User: My nanobody covers a surface of helices, strands and loops on an energy transducer TonB family protein from Enterobacterales.

Target: MADWNSQLLAHLSRYKRYPAQAVRQRLQGVAQIRVTLDRTGNVLAVSLASSSGVMPLDKESVTLPQRAQPLPAPPAEVIGDNAQLTITIPISFDLREARR

Starting nanobody: QVQLQESGGGLVQAGGSLRLSCAASGTSFRFNVMGWYRQAPGKEREFVATIELFGVTNYADSVKGRFTISRDNAKNTVYLQMNSLKPEDTAVYYCAVRRQGGGPRADDMDYWGQGTQVTVSS

Computed backbone of the complex, before any changes:
């Protein structure tokens, strides 16, 4: 059984859209986003923690979690007794994965 | 009760390598941030490296390219591979963890280990 980290990354990958302009310009990168979610996987906040160096990729990265909600609910060993969880997630864009 | 146990410290010659380990026990929690800090005699504790739950890392400029932080979430353990060690790396190295939030600031850490001595001789 995949752990929650793997489940979350796979879930986000299903909703990720490689911006067409970035594909045409052959631009790649990794953005880091900070995401706050509640116990049921609803997205409460997203901000850019580290830029990919490519504006269209950064923009997709920060809009992705809301589009993908609800996210896989965080397990008790991660969120504990807290009502919400804030994590930093890398969002990768690799042209080998730019399939429509 | 959360307990952090560092290991792997010791005496090493300049240019050598050490691998520090820190296991968290007394909890099933995974920590959002795990990291290493160090304190040389007469100096304030300084940031060395952190690694977040999804693998995002941050390093002090003085160790970039020489040290590598990693974590094993299943074992609740963080590691610091220290290569190309210099006498100025001599310090007590502390493991630290935070349950929530990010960032490398020492003030933000929830639990601290007791420290392990690293001594690099010239």
């Amino acid at each position: 059984m995949a752990d929650w980290n793997s489940q979350l990354l796979a879930h986000l990958s299903r909703y990720k859209r490689y911006p067409a302009q970035a594909v045409r310009q052959r631009l790649q990168g990794v953005a880091q986003i900070r995401v706050t979610l509640d116990r049921t996987g609803n997205v409460l906040a997203v901000s850019l923690a580290s830029s990919s160096g490519v504006m269209p990729l950064d923009k997709e990265s920060v809009t992705l979690p809301q589009r993908a909600q609800p996210l896989p609910a965080p397990p008790a060993e991660v969120i504990g007794d807290n009502a919400q969880l804030t994590i930093t997630i890398p969002i990768s864009f690799d042209l080998r994965e730019a399939r429509r | 009760q959360v307990q952090l146990q560092e290991s792997g410290g010791g005496l090493v010659q300049a240019g050598g390598s050490l691998r520090l380990s820190c296991a968290a026990s007394g909890t099933s929690f995974r920590f959002n941030v795990m990291g290493w800090y160090r304190q040389a005699p007469g100096k304030e504790r300084e940031f060395v490296a952190t690694i977040e739950l999804f693998g995002v890392t941050n390093y002090a400029d003085s160790v970039k390219g020489r040290f590598t932080i990693s974590r094993d979430n299943a074992k609740n353990t963080v590691y610091l591979q220290m290569n190309s060690l210099k006498p100025e790396d001599t310090a007590v190295y502390y493991c630290a963890v935070r349950r929530q939030g990010g960032g490398p600031r020492a003030d933000d850490m929830d639990y601290w280990g007791q420290g392990t001595q690293v001594t690099v001789s010239s």

How do they meet?

Expert: CDR1 and CDR2 span the target's helices around N5 and E77 and its strand around T86, while CDR3 reaches target I79 and N82. Numbering is sequential along each chain, not by an antibody scheme. No binder here has been made or tested; all structures and outcomes are predictions.

User: The first round swaps in G101A and G102A in CDR3. Is that enhancing, neutral or detrimental for affinity?

Expert: Enhancing, as predicted, so this becomes the baseline. The glycines only graze target T86 and R34. A102 now rests against target I87, while A101 has no steady partner. Alanine may add nonpolar contact and stiffen the loop, though neither swap is tried alone.

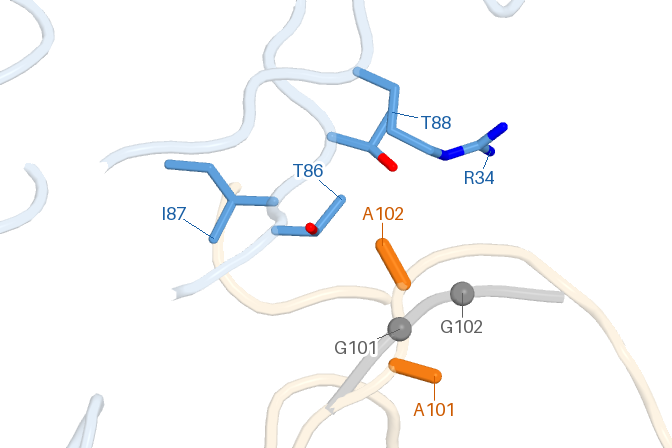
G101A and G102A, with old side chains gray, new ones orange, and target R34, T86, I87 and T88 blue. Dashes in these pictures mark polar contacts in a single prediction; the description keeps to bonds found in a majority of the models.

User: Are F29R, R30I, R98A and A102S together deleterious to binding?

Expert: No, they are predicted to be about neutral, and the baseline stays. In CDR1, R29 trades contact with target E77 for hydrogen bonds to target V78, I79 and N82, and I30 keeps the backbone bond to E77. S102 loses target I87, possibly offsetting those gains. Position 98 stays unengaged.

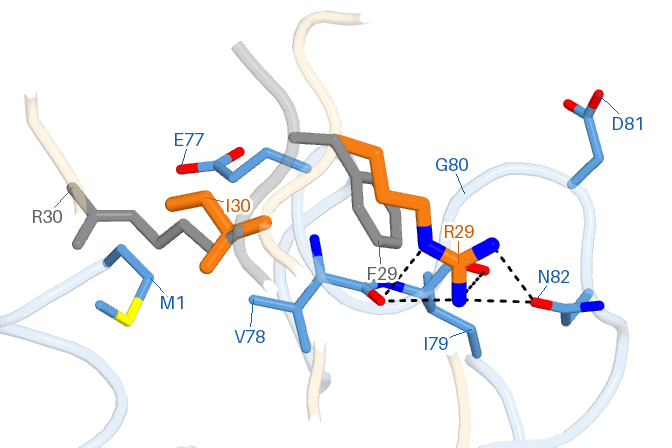
F29R and R30I beside target M1, E77, V78, I79 and N82.

User: What is expected of F29A, N32L, E52P and V56M against the baseline?

Expert: Likely much weaker binding, with no reliable pose. Binder N32 and E52 normally hydrogen-bond to target T86 and T88. Leucine and proline side chains cannot do that, and proline may also distort CDR2.

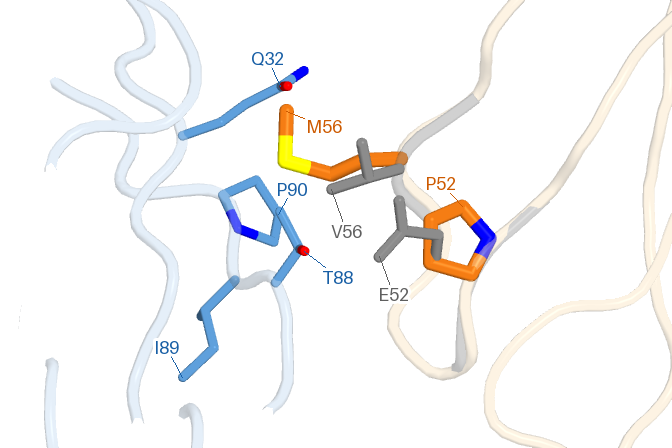
V56M and E52P laid onto the baseline pose, near target Q32, T88 and P90.

User: How would you classify R30W, L53Y, F54W and V56I?

Expert: Strongly detrimental in the prediction. In CDR2, F54 nestles among target W4, N5, L8, L9 and I87, whereas W54 meets only target P90. The pose shifts and binder N32 loses its hydrogen bond, suggesting that the larger side chains do not fit together.

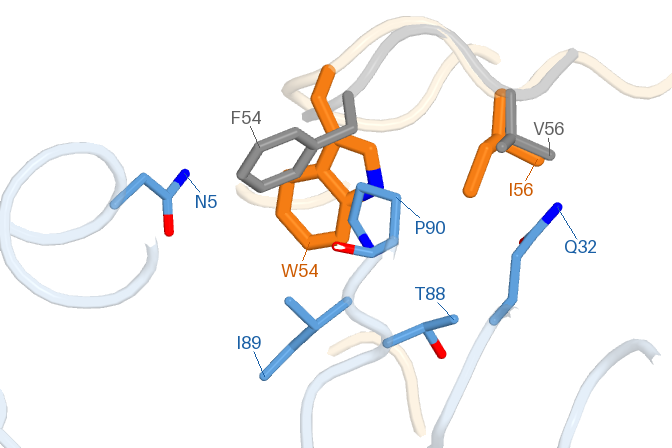
F54W and V56I near target N5, Q32 and P90, with the old binder laid onto the new pose.

User: Do F29R and A102R harm binding?

Expert: Yes, predicted binding falls. R29 simply lies against target E77, as phenylalanine does. R102 gives up target I87, and binder R30 loses its packing against E77, so the new charges seem to bring nothing in return.

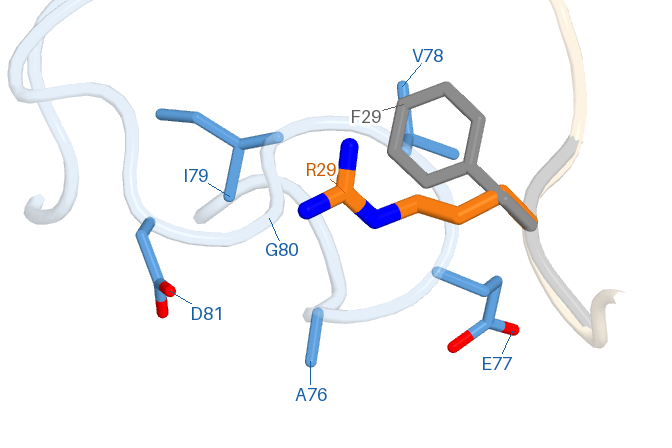
F29R beside target E77, V78 and G80.

User: What is the outlook for V56E with A102S?

Expert: Likely greatly impaired. Valine touches target Q32, T88 and P90; glutamate keeps only Q32. S102 loses target I87. Both sites may prefer nonpolar groups, and a new contact between binder F54 and target P90 does not compensate.

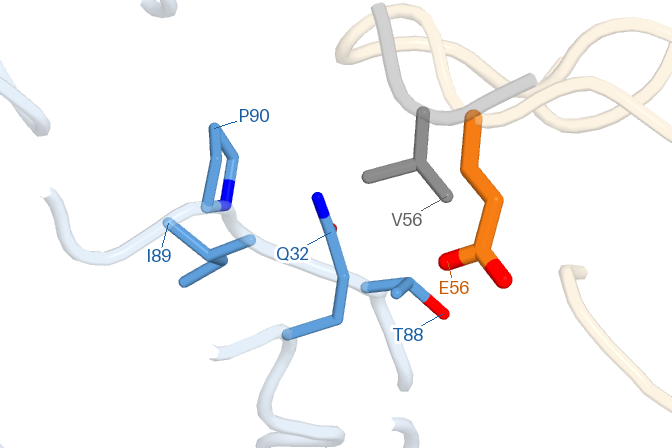
V56E beside target Q32, T88 and P90.

User: Is R30K with L53I enhancing, neutral or detrimental?

Expert: Predicted to be very detrimental. K30 trades target E77 for a salt bridge with target D3, and I53 loses target V78. The binder shifts, bringing its F31 onto E77 and V78 and breaking its N32 bond to target T86. Even conservative swaps can apparently upset this fit.

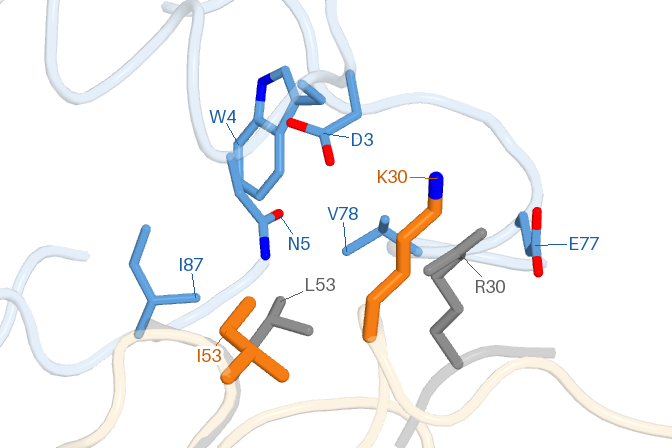
L53I and R30K among target D3, N5, E77 and V78.

User: Are S28N, R30H, E52Y and G103D deleterious?

Expert: Yes, severely so in the prediction, which finds no dependable placement. Binder S28 and G103 only skim the target, so disturbing R30 at target E77 or E52 at target T88 is a plausible but unproven cause.

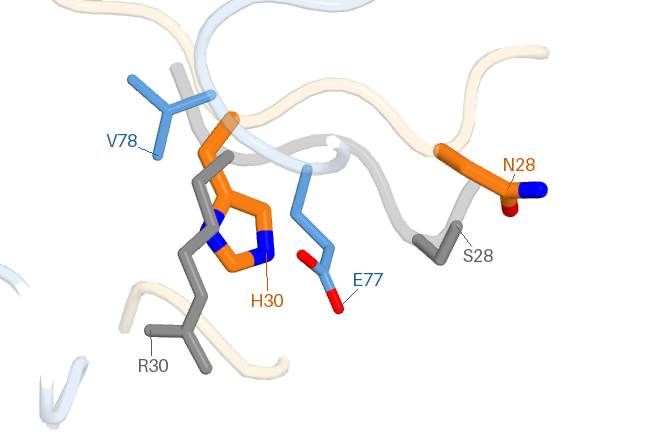
R30H and S28N beside target E77 and V78.

User: How should L53G with P104R compare with the baseline?

Expert: Likely impaired. G53 keeps the backbone bond to target N5 but has no side chain to cover target V78, and binder N32 loses its bond. Position 104 has no steady contact either way, which points tentatively to the missing leucine.

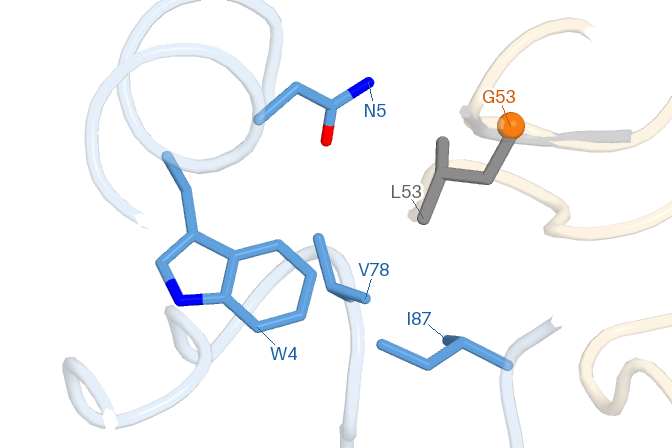
L53G near target W4, N5 and V78.

User: Classify the round with S28Y, L53G, F54R and Q100Y.

Expert: Highly detrimental by prediction, with no trustworthy pose. The swaps strip two hydrophobic side chains from CDR2 and put a charge where F54 meets target leucines, probably a costly place to bury one. The glutamine that bonds to target N82 also goes.

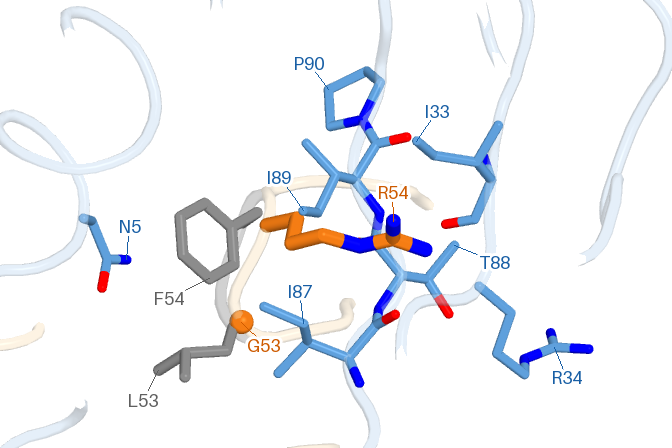
F54R and L53G laid onto the baseline pose, near target N5, I87 and P90.

User: Is combining F29R, R99Y, A102R and R105G deleterious?

Expert: No, it is predicted to be advantageous and becomes the baseline. R29 hydrogen-bonds to the backbone of target E77 and V78, a good use of arginine's donors, and R102's backbone bonds to target R34. Y99 brushes target L85, and position 105 remains unengaged. Since F29R and A102R fare worse on their own, R99Y, R105G or both apparently make the difference, perhaps by reshaping CDR3.

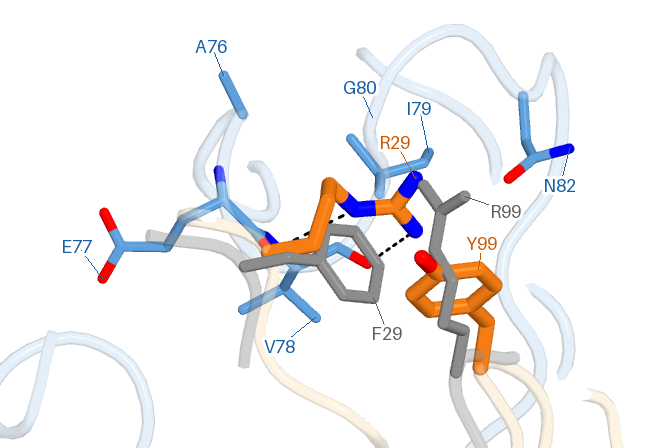
F29R and R99Y beside target E77, V78, G80 and N82.

User: What should I expect from R29Q with F54D?

Expert: Likely far weaker binding than the new baseline, without a settled pose. Aspartate puts a small charged group in the ring's largely hydrophobic site, and glutamine may not reproduce arginine's bonds to target E77 and V78.

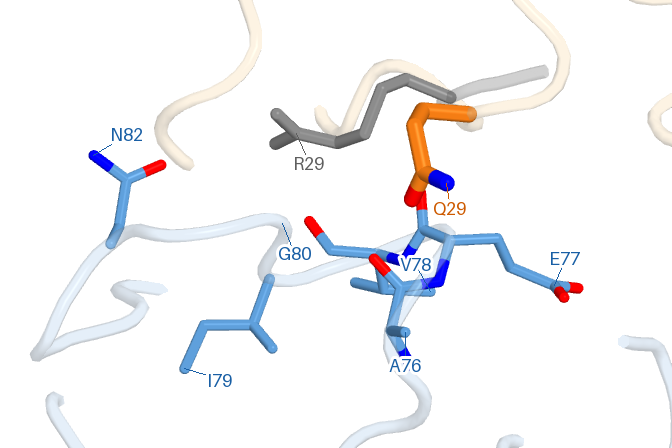
R29Q laid onto the baseline pose, near target E77, V78 and G80.

User: Which way do F54Y and Y99Q move affinity?

Expert: Sharply down, as modelled. Y54 bonds to the backbone of target N5 but leaves target W4, L8 and I87. Q99 gains a bond to target V78, while R29 loses its own and L53 loses both its contacts. The added hydroxyl may push the ring out of place.

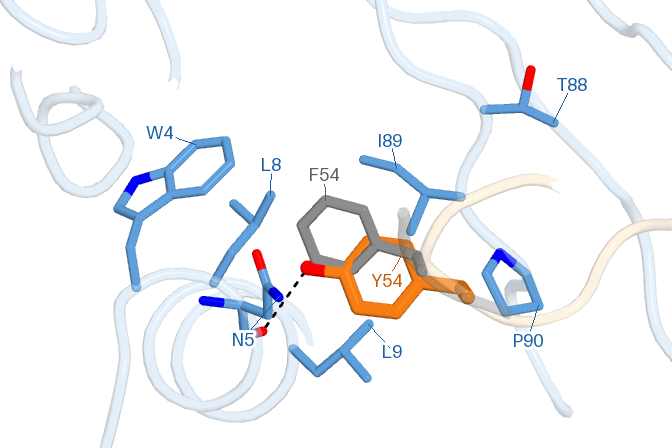
F54Y among target W4, N5, L8, L9 and P90.

User: Would N32P, E52L, F54Y and A101G hurt binding?

Expert: Yes, the predicted loss is large, and no pose is convincing. In the baseline, N32 and A101 bond to the backbone of target T86, and E52 to target T88. Changing all three along with F54 probably loosens the grip on that strand.

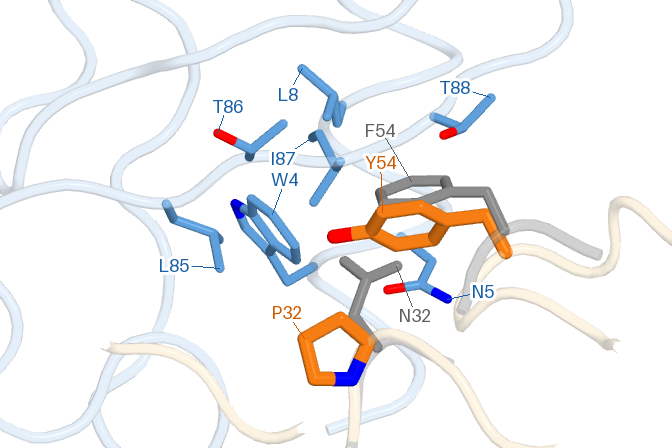
F54Y and N32P laid onto the baseline pose, near target W4, N5, T86 and I87.

User: Give the expected result for R30L, F54V, V56L and G103L.

Expert: Likely heavily impaired, with the placement uncertain. Leucine cannot form the salt bridge that R30 now makes with target E77, and valine is probably too small to fill the space F54 occupies.

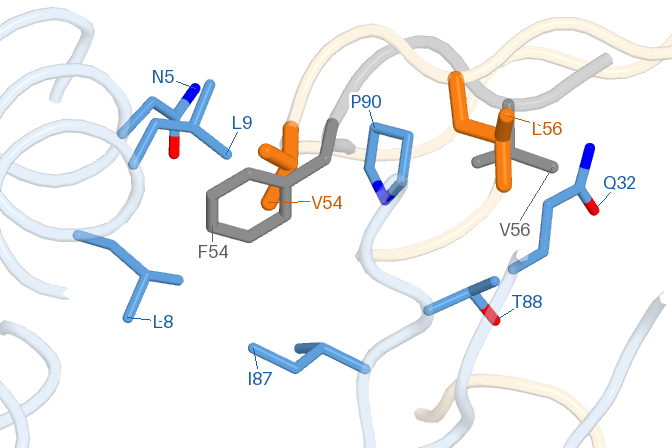
F54V and V56L near target L8, L9, Q32 and T88.

User: Is R30Y with L53A enhancing, neutral or detrimental?

Expert: Detrimental, according to the prediction. Both keep their backbone bonds, but the salt bridge to target E77 and the contact with target V78 disappear. Binder N32 also lets go of target T86 and I87. As with L53G, shortening the leucine may unsettle its neighbours.

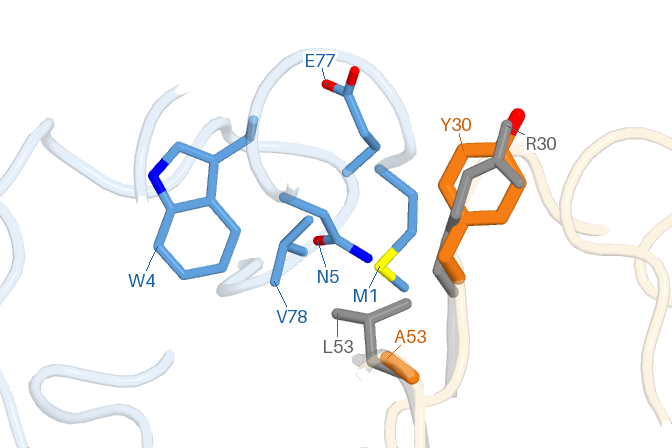
R30Y and L53A near target M1, N5, E77 and V78.

User: Are N32F and L53Y deleterious?

Expert: Yes, predicted binding drops steeply and no clear pose emerges. Phenylalanine lacks the amide for bonding to target T86, and two new rings may crowd the space by target V78 and I87.

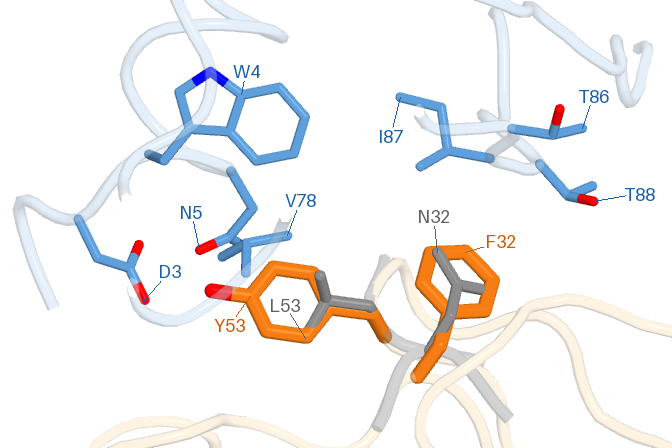
L53Y and N32F among target N5, V78, T86 and I87.

User: Which design is best overall?

Expert: The one carrying F29R, R99Y, G101A, G102R and R105G. It is predicted to bind far better than the start, with a confidently modelled interface.

Final nanobody: QVQLQESGGGLVQAGGSLRLSCAASGTSRRFNVMGWYRQAPGKEREFVATIELFGVTNYADSVKGRFTISRDNAKNTVYLQMNSLKPEDTAVYYCAVRYQARGPGADDMDYWGQGTQVTVSS

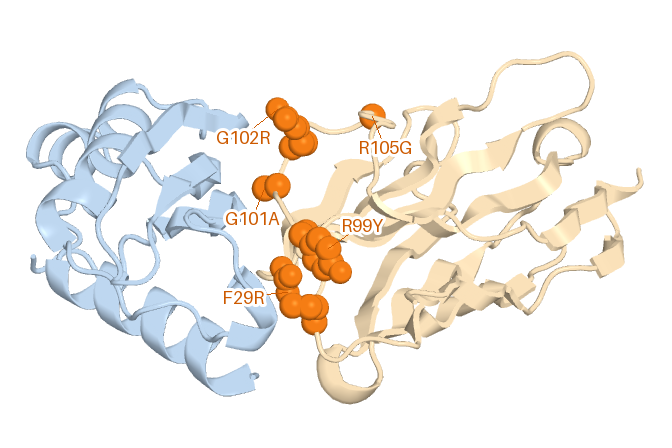
The final complex, with the target pale blue, the binder pale orange and side chains that differ from the start as orange spheres.

User: What does this target want from a binder?

Expert: The predictions favor a closely fitted hydrophobic CDR2: F54 against the target's first helix and I87, L53 on target V78, and V56 on target Q32 and T88. Binder N32, E52, Q100 and the backbone of a small A101 supply hydrogen bonds along target Q84 to T88. Arginines at binder 29 and 30 suit the helix end around target E77, though R29 and R102 improve the design only in the company of Y99 and G105.

The predictions disfavor replacing F54, reshaping L53, adding charge at 56, or putting nonpolar or bulky residues at 32 and 52. Every round combines swaps, so these preferences for single positions remain inferences.